# Tuning a nanobody against a Marinomonas plasmid stabilization protein

The target, a plasmid stabilization system protein from Marinomonas (possibly a single domain): MGSTAYGAECSDKKSMEVADEYSQALMNGEVFKRAKVLKRHHPSKRKEVASYIKAGDLYYTIYTLVSNDCVAHMIKRTKGRY

The starting binder, a 120-residue nanobody: QVQLQESGGGLVQAGGSLRLSCAASGSLSSIESMGWYRQAPGKQRELVAAIFSNGNTLYANSVKGRFTISRDNAANTVYLQMNSLKPEDTAVYYCNVESLDEDEYALTYWGQGTQVTVSS

In silico complex, binder last:
């Protein structure tokens, strides 16, 4: 099973890891709160993940879509907050 | 509308080098990241390297130390220098560009892909 886009699934744990890695690089920052899987899509098995990043003195939420092959793509980021 | 033009692929012997280029043109409001993904037959597409507007880079573990991503901001062009190539690097390589609209939503663009083949 899993030789196509729909046959494999990126686990929640791995999805949060790749989302955090992407988001830290994007913002040049550090995770300050555990990522959260917000939505799980079917049949594509894509997951929407929120990552929480502190960069400088500001706190950001980065929303990514993680594909079933564990690749994160940005959906949206918030403006920084104190 | 953004258009991506990839070049630099081809056939090379193991241990050799190739340099991929991807030029972005069109309605470029704010490029946040540029990068390269690859897909080998029967495998899922994977990240190879990305470079962000802040200069940070991200590499797949399998290519660290061998591949270098760089960009020319004035030309909106990203390069991937691939050294010490191995047969397992054989794949179609796709250029990827992400920009942000004024509401901070991502706009994602993909190139058509360029074949890299590494013979043993």
């Amino acid at each position: 099973m899993g030789s196509t886009a729909y046959g494999a699934e990126c686990s929640d744990k791995k999805s949060m890891e790749v989302a955090d890695e992407y988001s830290q690089a994007l913002m040049n920052g550090e995770v300050f709160k555990r990522a959260k899987v917000l939505k799980r899509h079917h049949p594509s098995k894509r997951k929407e993940v929120a990552s929480y990043i502190k960069a400088g003195d500001l706190y950001y939420t980065i929303y990514t879509l993680v594909s079933n092959d564990c690749v994160a793509h940005m959906i949206k980021r918030t403006k920084g907050r104190y | 509308q953004v258009q991506l033009q990839e070049s630099g692929g081809g056939l090379v012997q193991a241990g050799g080098s190739l340099r991929l280029s991807c030029a972005a043109s069109g309605s470029l409001s704010s490029i946040e990241s540029m990068g390269w993904y690859r897909q080998a037959p029967g495998k899922q597409r994977e990240l190879v390297a990305a470079i962000f507007s802040n200069g940070n880079t991200l590499y797949a573990n399998s290519v660290k130390g061998r591949f270098t991503i760089s960009r020319d901001n004035a030309a909106n062009t990203v390069y991937l220098q691939m050294n010490s190539l191995k047969p397992e690097d054989t794949a179609v390589y796709y250029c990827n560009v992400e920009s942000l609209d004024e509401d901070e939503y991502a706009l994602t663009y993909w190139g058509q892909g360029t074949q890299v083949t590494v013979s043993s």

The site combined a helical stretch of the target around Y22, A25 and L26, the adjoining loop residue N28, and a strand from V71 to R77. The nanobody met the helix with its CDR2 loop and the strand mainly with CDR3. Numbering runs sequentially along each chain, without an antibody scheme. All structures and binding changes here came from a prediction model, and none was measured.

## 1. F52->Y and D103->Y

In the binder, F52 rested against target Y22, A25 and L26, while the backbone of D103 hydrogen-bonded to target K76. Replacing both with tyrosine was predicted to diminish binding greatly. The model could not place this mutant reliably. A hydroxyl at 52 may have been awkward to bury against the helix, though either change could have been responsible.

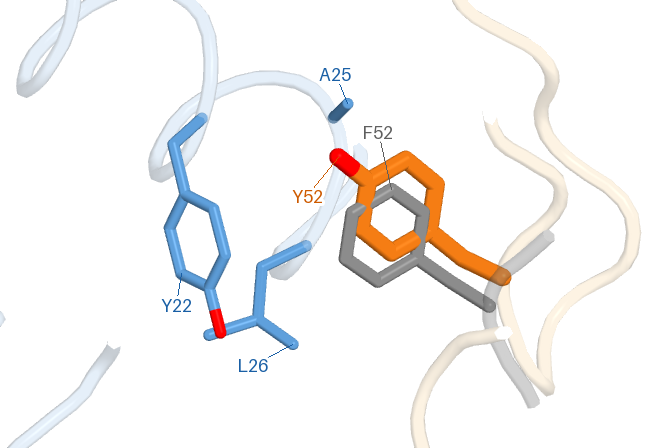
F52->Y beside target Y22, A25 and L26, with the old side chain gray, the new one orange and target residues blue. Here and below, any dashes link polar atoms that lie close in one sampled model; the text follows the consensus of the predictions, so the two can differ.

## 2. Y105->L and A106->P

Binder Y105 lay against target K76, and A106 touched target M74 and I75, sharing a backbone hydrogen bond with I75. A large drop in binding was predicted, and no dependable pose emerged. Proline lacks a backbone NH and may have disrupted pairing with the target strand, but the leucine was not tested separately.

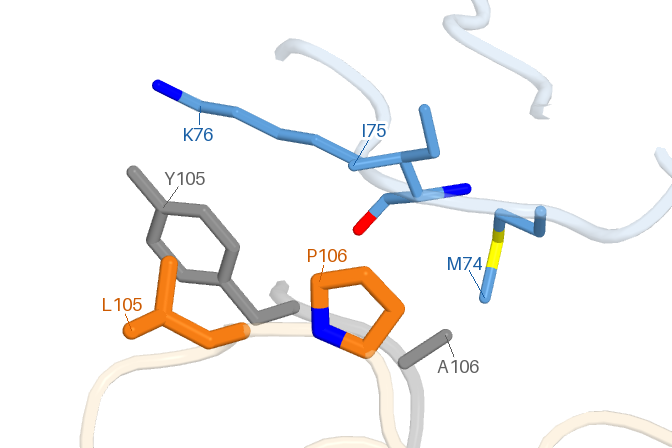
A106->P and Y105->L near target M74, I75 and K76.

## 3. E32->K and E104->Q

Both binder glutamates formed salt bridges with target R77, and E104 also leaned on it and bonded to it backbone to backbone. Predicted binding stayed about the same, so the starting design was kept. K32 put a positive charge near R77, while Q104 preserved the backbone bond and packing and offered a neutral hydrogen bond. The salt bridges appeared dispensable.

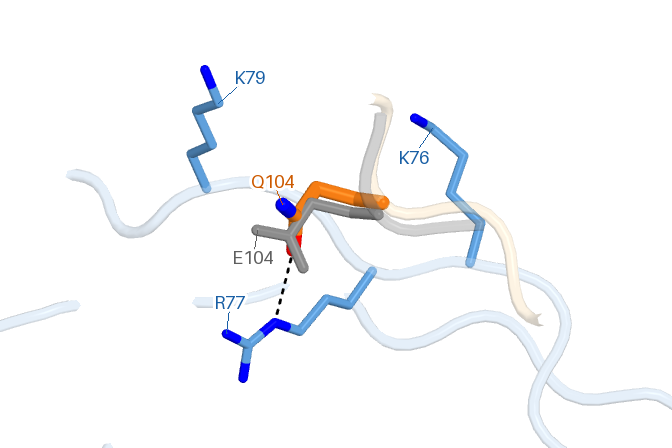
E104->Q with target K76, R77 and K79.

## 4. L100->Q

The binder's L100 nestled against target M74 and R77. This lone change was predicted to diminish binding sharply, leaving the complex without a trustworthy pose. Methionine and the stem of arginine offer a greasy surface, where a polar amide probably could not make up for the water it had to shed.

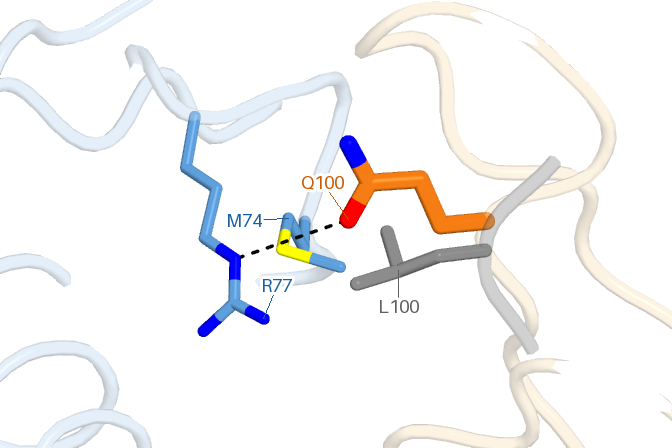
L100->Q next to target M74 and R77.

## 5. L58->M and N96->T

Binder L58 contacted target E21 and Y22, whereas N96 only grazed target H73. The mutant was predicted to leave binding essentially unchanged and was not adopted. M58 touched Y22 and A25, and T96 made no lasting contact. One flexible hydrophobic side chain seemed able to stand in for another at 58.

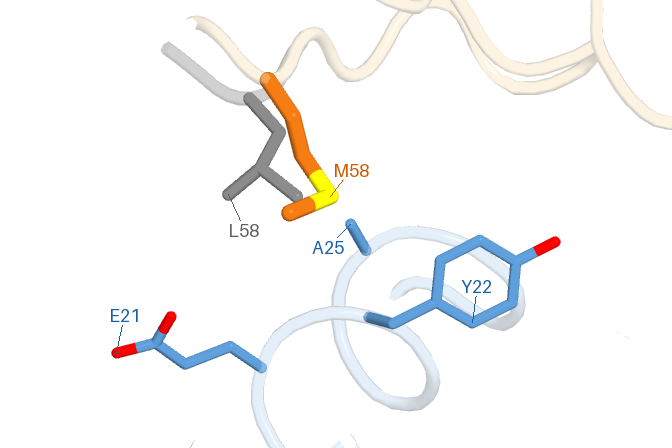
L58->M alongside target E21, Y22 and A25.

## 6. L100->M and E104->R

These changes replaced the binder leucine lying on target M74 and R77 and the glutamate paired with R77. The model predicted no appreciable shift in binding, and the starting design remained in place.

M100 kept the leucine's partners, consistent with a need for a nonpolar side chain there. R104 retained the backbone bond and spread over target R77, T78 and K79. That extra contact may have offset its like charge near K76 and K79.

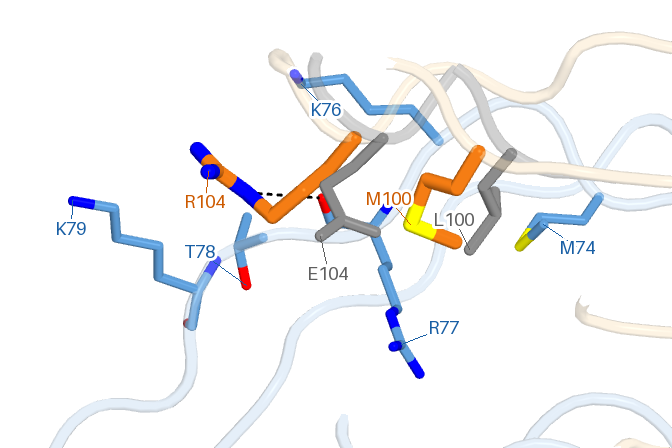
E104->R and L100->M among target M74, K76, R77, T78 and K79.

## 7. N56->D

Binder N56 sat against target A25 and hydrogen-bonded to both its backbone and target N28. Aspartate was predicted to diminish binding severely, and the pose became uncertain. Although nearly the same shape as asparagine, its charged side chain cannot donate a hydrogen bond, which the A25 carbonyl probably needed.

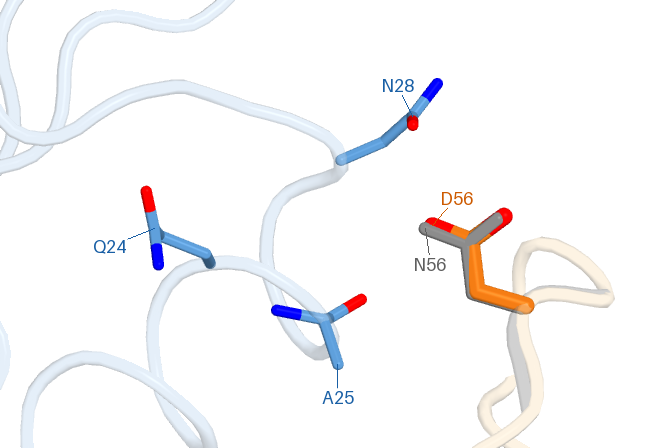
N56->D, laid onto the earlier design's pose, with target Q24, A25 and N28.

## 8. E104->Y and Y105->T

Binder E104 held target R77 through its backbone, packing and charge, and Y105 lay along target K76. Together the changes were predicted to boost binding, and this mutant became the best design so far.

Y104 kept the backbone bond and covered target R77 and K79. T105 only brushed I75 and K76, and binder D103 lost its bond to K76. An aromatic ring suits long, positively charged side chains, so Y104 was a plausible source of the gain, though it was not isolated.

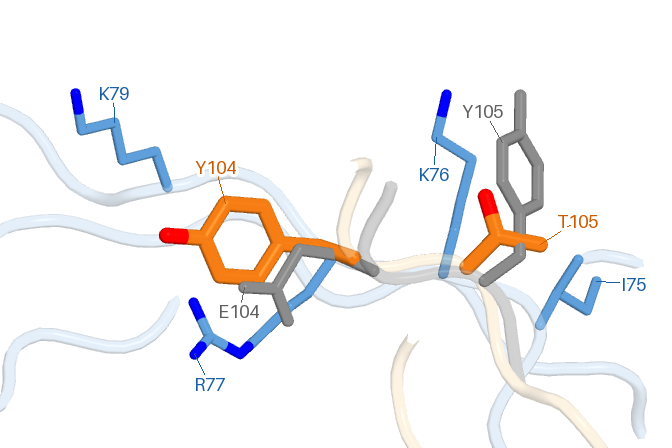
E104->Y and Y105->T with target I75, K76, R77 and K79.

## 9. F52->V and D103->W

In the new background, binder F52 still covered target Y22, A25 and L26, while D103 scarcely reached target R77. Predicted binding fell steeply, with no reliable placement of the nanobody. Valine may have been too small to cover the helix patch. As in mutant 1, however, a bulky residue arrived at 103 too, so the causes could not be separated.

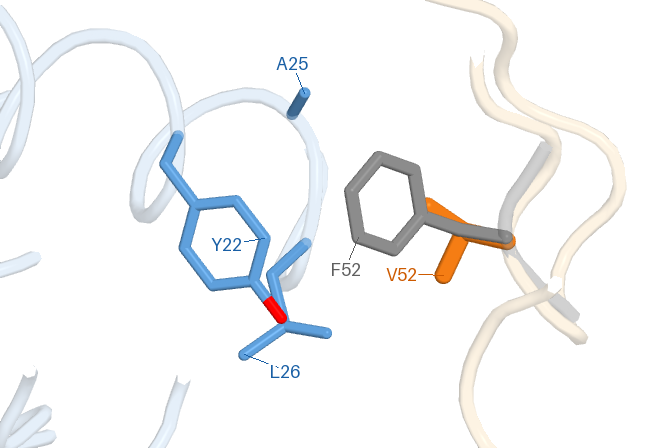
F52->V facing target Y22, A25 and L26.

## 10. S33->T and N56->D

Binder S33 made only glancing contact with target Y22, while N56 both touched and hydrogen-bonded to target A25 and N28. The pair was predicted to diminish binding greatly, and the model settled on no clear pose. Aspartate alone had done the same in mutant 7, so it probably sufficed here, leaving the threonine's effect unknown.

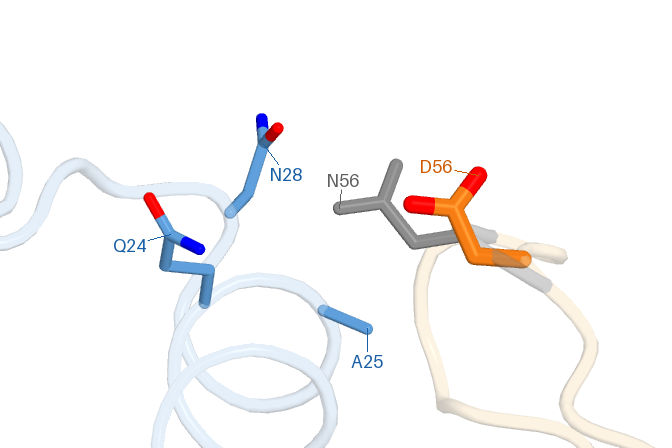
N56->D close to target Q24, A25 and N28.

## 11. L100->P

At this stage binder L100 rested on target M74. Proline was predicted to diminish binding by a wide margin. P100 hardly reached M74, and new contacts elsewhere (a salt bridge from binder E32 to target R77, and binder L58 against target A25) did not compensate. Being nonpolar was apparently not enough: the position seemed to need reach, and proline may also have constrained the loop.

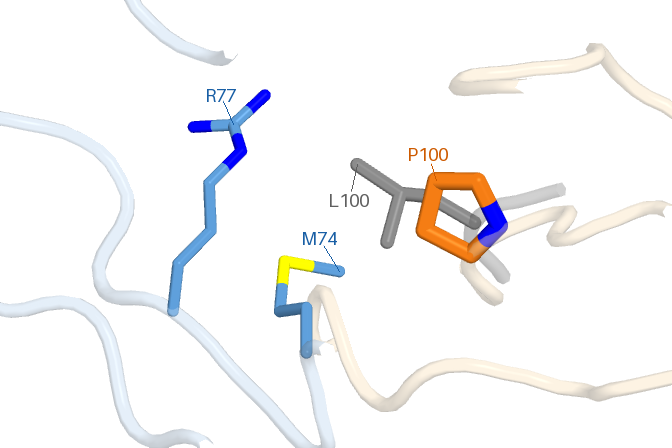
L100->P beside target M74 and R77.

## 12. N56->Y

This change replaced the binder asparagine that bridged target A25 and N28. It was predicted to diminish binding, though less than aspartate had. Y56 still touched and hydrogen-bonded to N28 but lost A25, including the backbone bond. Both replacements thus suggested that a compact donor aimed at A25 mattered.

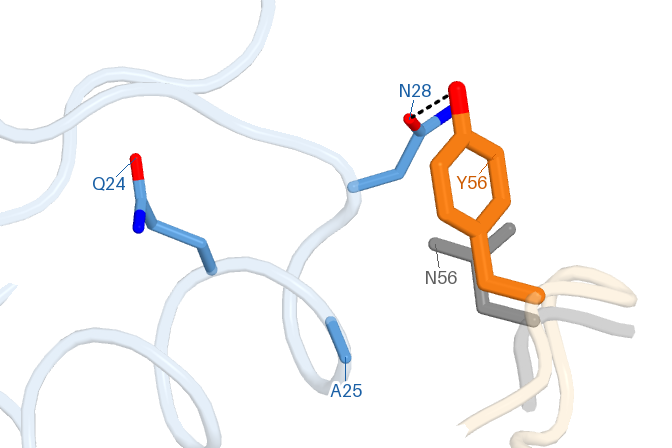
N56->Y with target Q24, A25 and N28.

## 13. L58->F and Y104->W

Binder L58 lay against target E21 and Y22, and Y104 against target R77 and K79, with its backbone bonded to R77. Enlarging both was predicted to diminish binding heavily, and no credible pose was found. Either ring might have crowded its site, but without usable contacts the cause stayed open.

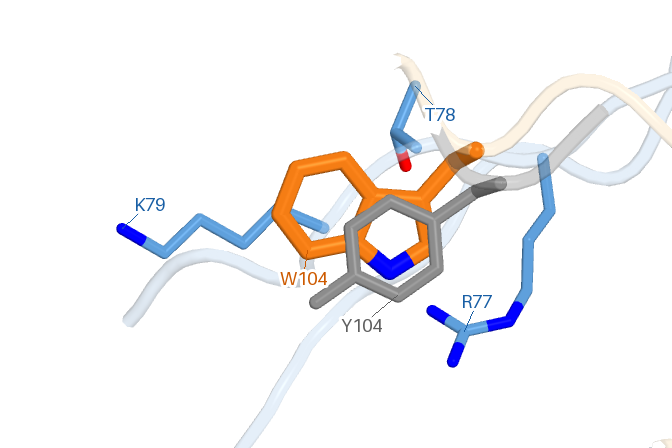
Y104->W near target R77, T78 and K79.

## 14. N54->R

Binder N54 hydrogen-bonded to the backbone of target A25 and L26. Arginine was predicted to boost binding, and the change was carried into the best design so far.

R54 bonded instead to the backbone of target M27 and lay against M27 and N28, while binder E32 gained contact with target M74. The longer side chain probably helped by adding packing while still donating to the backbone, enough to outweigh its like charge near target R77.

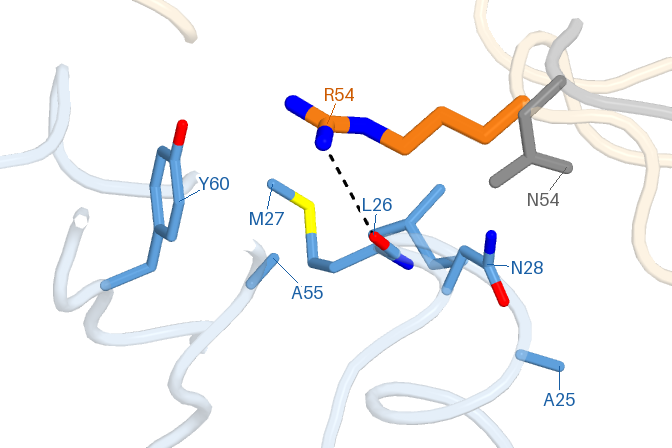
N54->R with target A25, L26, M27, N28, A55 and Y60.

## 15. T57->Y and Y104->E

Binder T57 skimmed target A25, and Y104 covered target R77 and K79. This mutant was predicted to diminish binding and was set aside. Y57 remained just as peripheral, while E104 kept the backbone bond and packing and formed salt bridges with both R77 and K79. Exposed charge pairs may have been worth less than the ring, although Y57 could also have contributed.

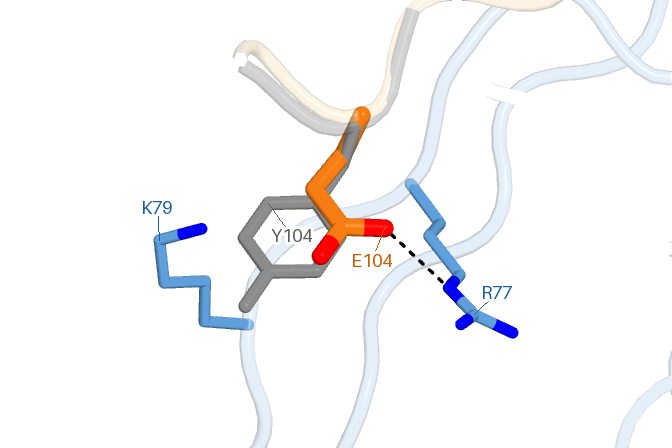
Y104->E against target R77 and K79.

## 16. E98->L and T105->Y

Binder E98, which had originally hydrogen-bonded to target Y22 and H73, now only grazed them and M74. T105 had little contact with target I75 and K76. The two changes were predicted to boost binding greatly, and both were kept.

L98 settled against M74, and the restored Y105 lay along K76 again. Binder E32 lost contact with M74, and target H73 lost its hydrogen bond to binder Y37 and its contact with binder W110. Trading a poorly paired charge for hydrophobic packing probably helped, but the tyrosine may have shared the credit.

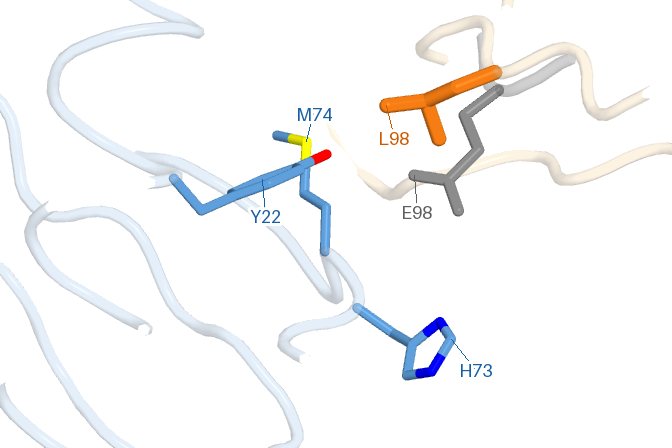
E98->L among target Y22, H73 and M74.

## The final design and what the target favors

Mutant 16 was the best design overall: QVQLQESGGGLVQAGGSLRLSCAASGSLSSIESMGWYRQAPGKQRELVAAIFSRGNTLYANSVKGRFTISRDNAANTVYLQMNSLKPEDTAVYYCNVLSLDEDYYALTYWGQGTQVTVSS

It differed from the start by N54->R, E98->L and E104->Y, with position 105 back at tyrosine. Its modelled interface was confident, and its predicted binding far exceeded that of the starting design.

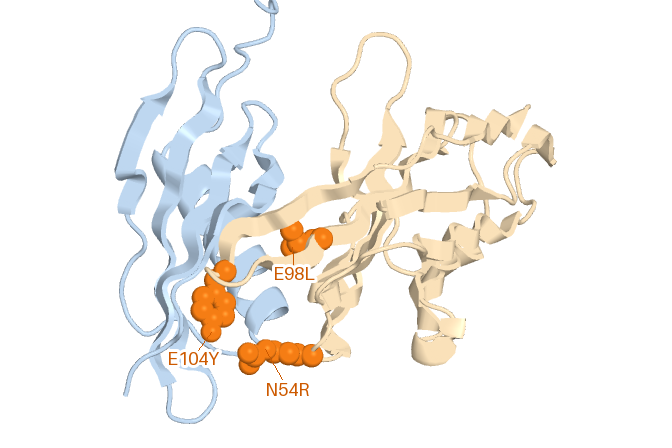
The final complex, with the target pale blue, the binder pale orange and side chains that differ from the start as orange spheres.

On the helix side, the predictions favored binder F52 over target Y22, A25 and L26, with leucine or methionine at 58. They also favored donors for the target's backbone: compact asparagine at 56 for A25, and long arginine at 54 for M27.

Along the strand, they favored nonpolar side chains around target M74, with leucine at binder position 98 and leucine or methionine at 100. Binder residues 104 and 106 paired with the backbone of target R77 and I75, while tyrosines at 104 and 105 covered target R77, K79 and K76. Salt bridges to this basic patch appeared optional.

The clearest things to avoid, by these predictions, were aspartate or tyrosine at binder position 56 and glutamine or proline at 100. Replacing F52, placing proline at 106, or adding bulky rings at 58 and 103 or tryptophan at 104 also looked risky, although those changes were only tested in pairs.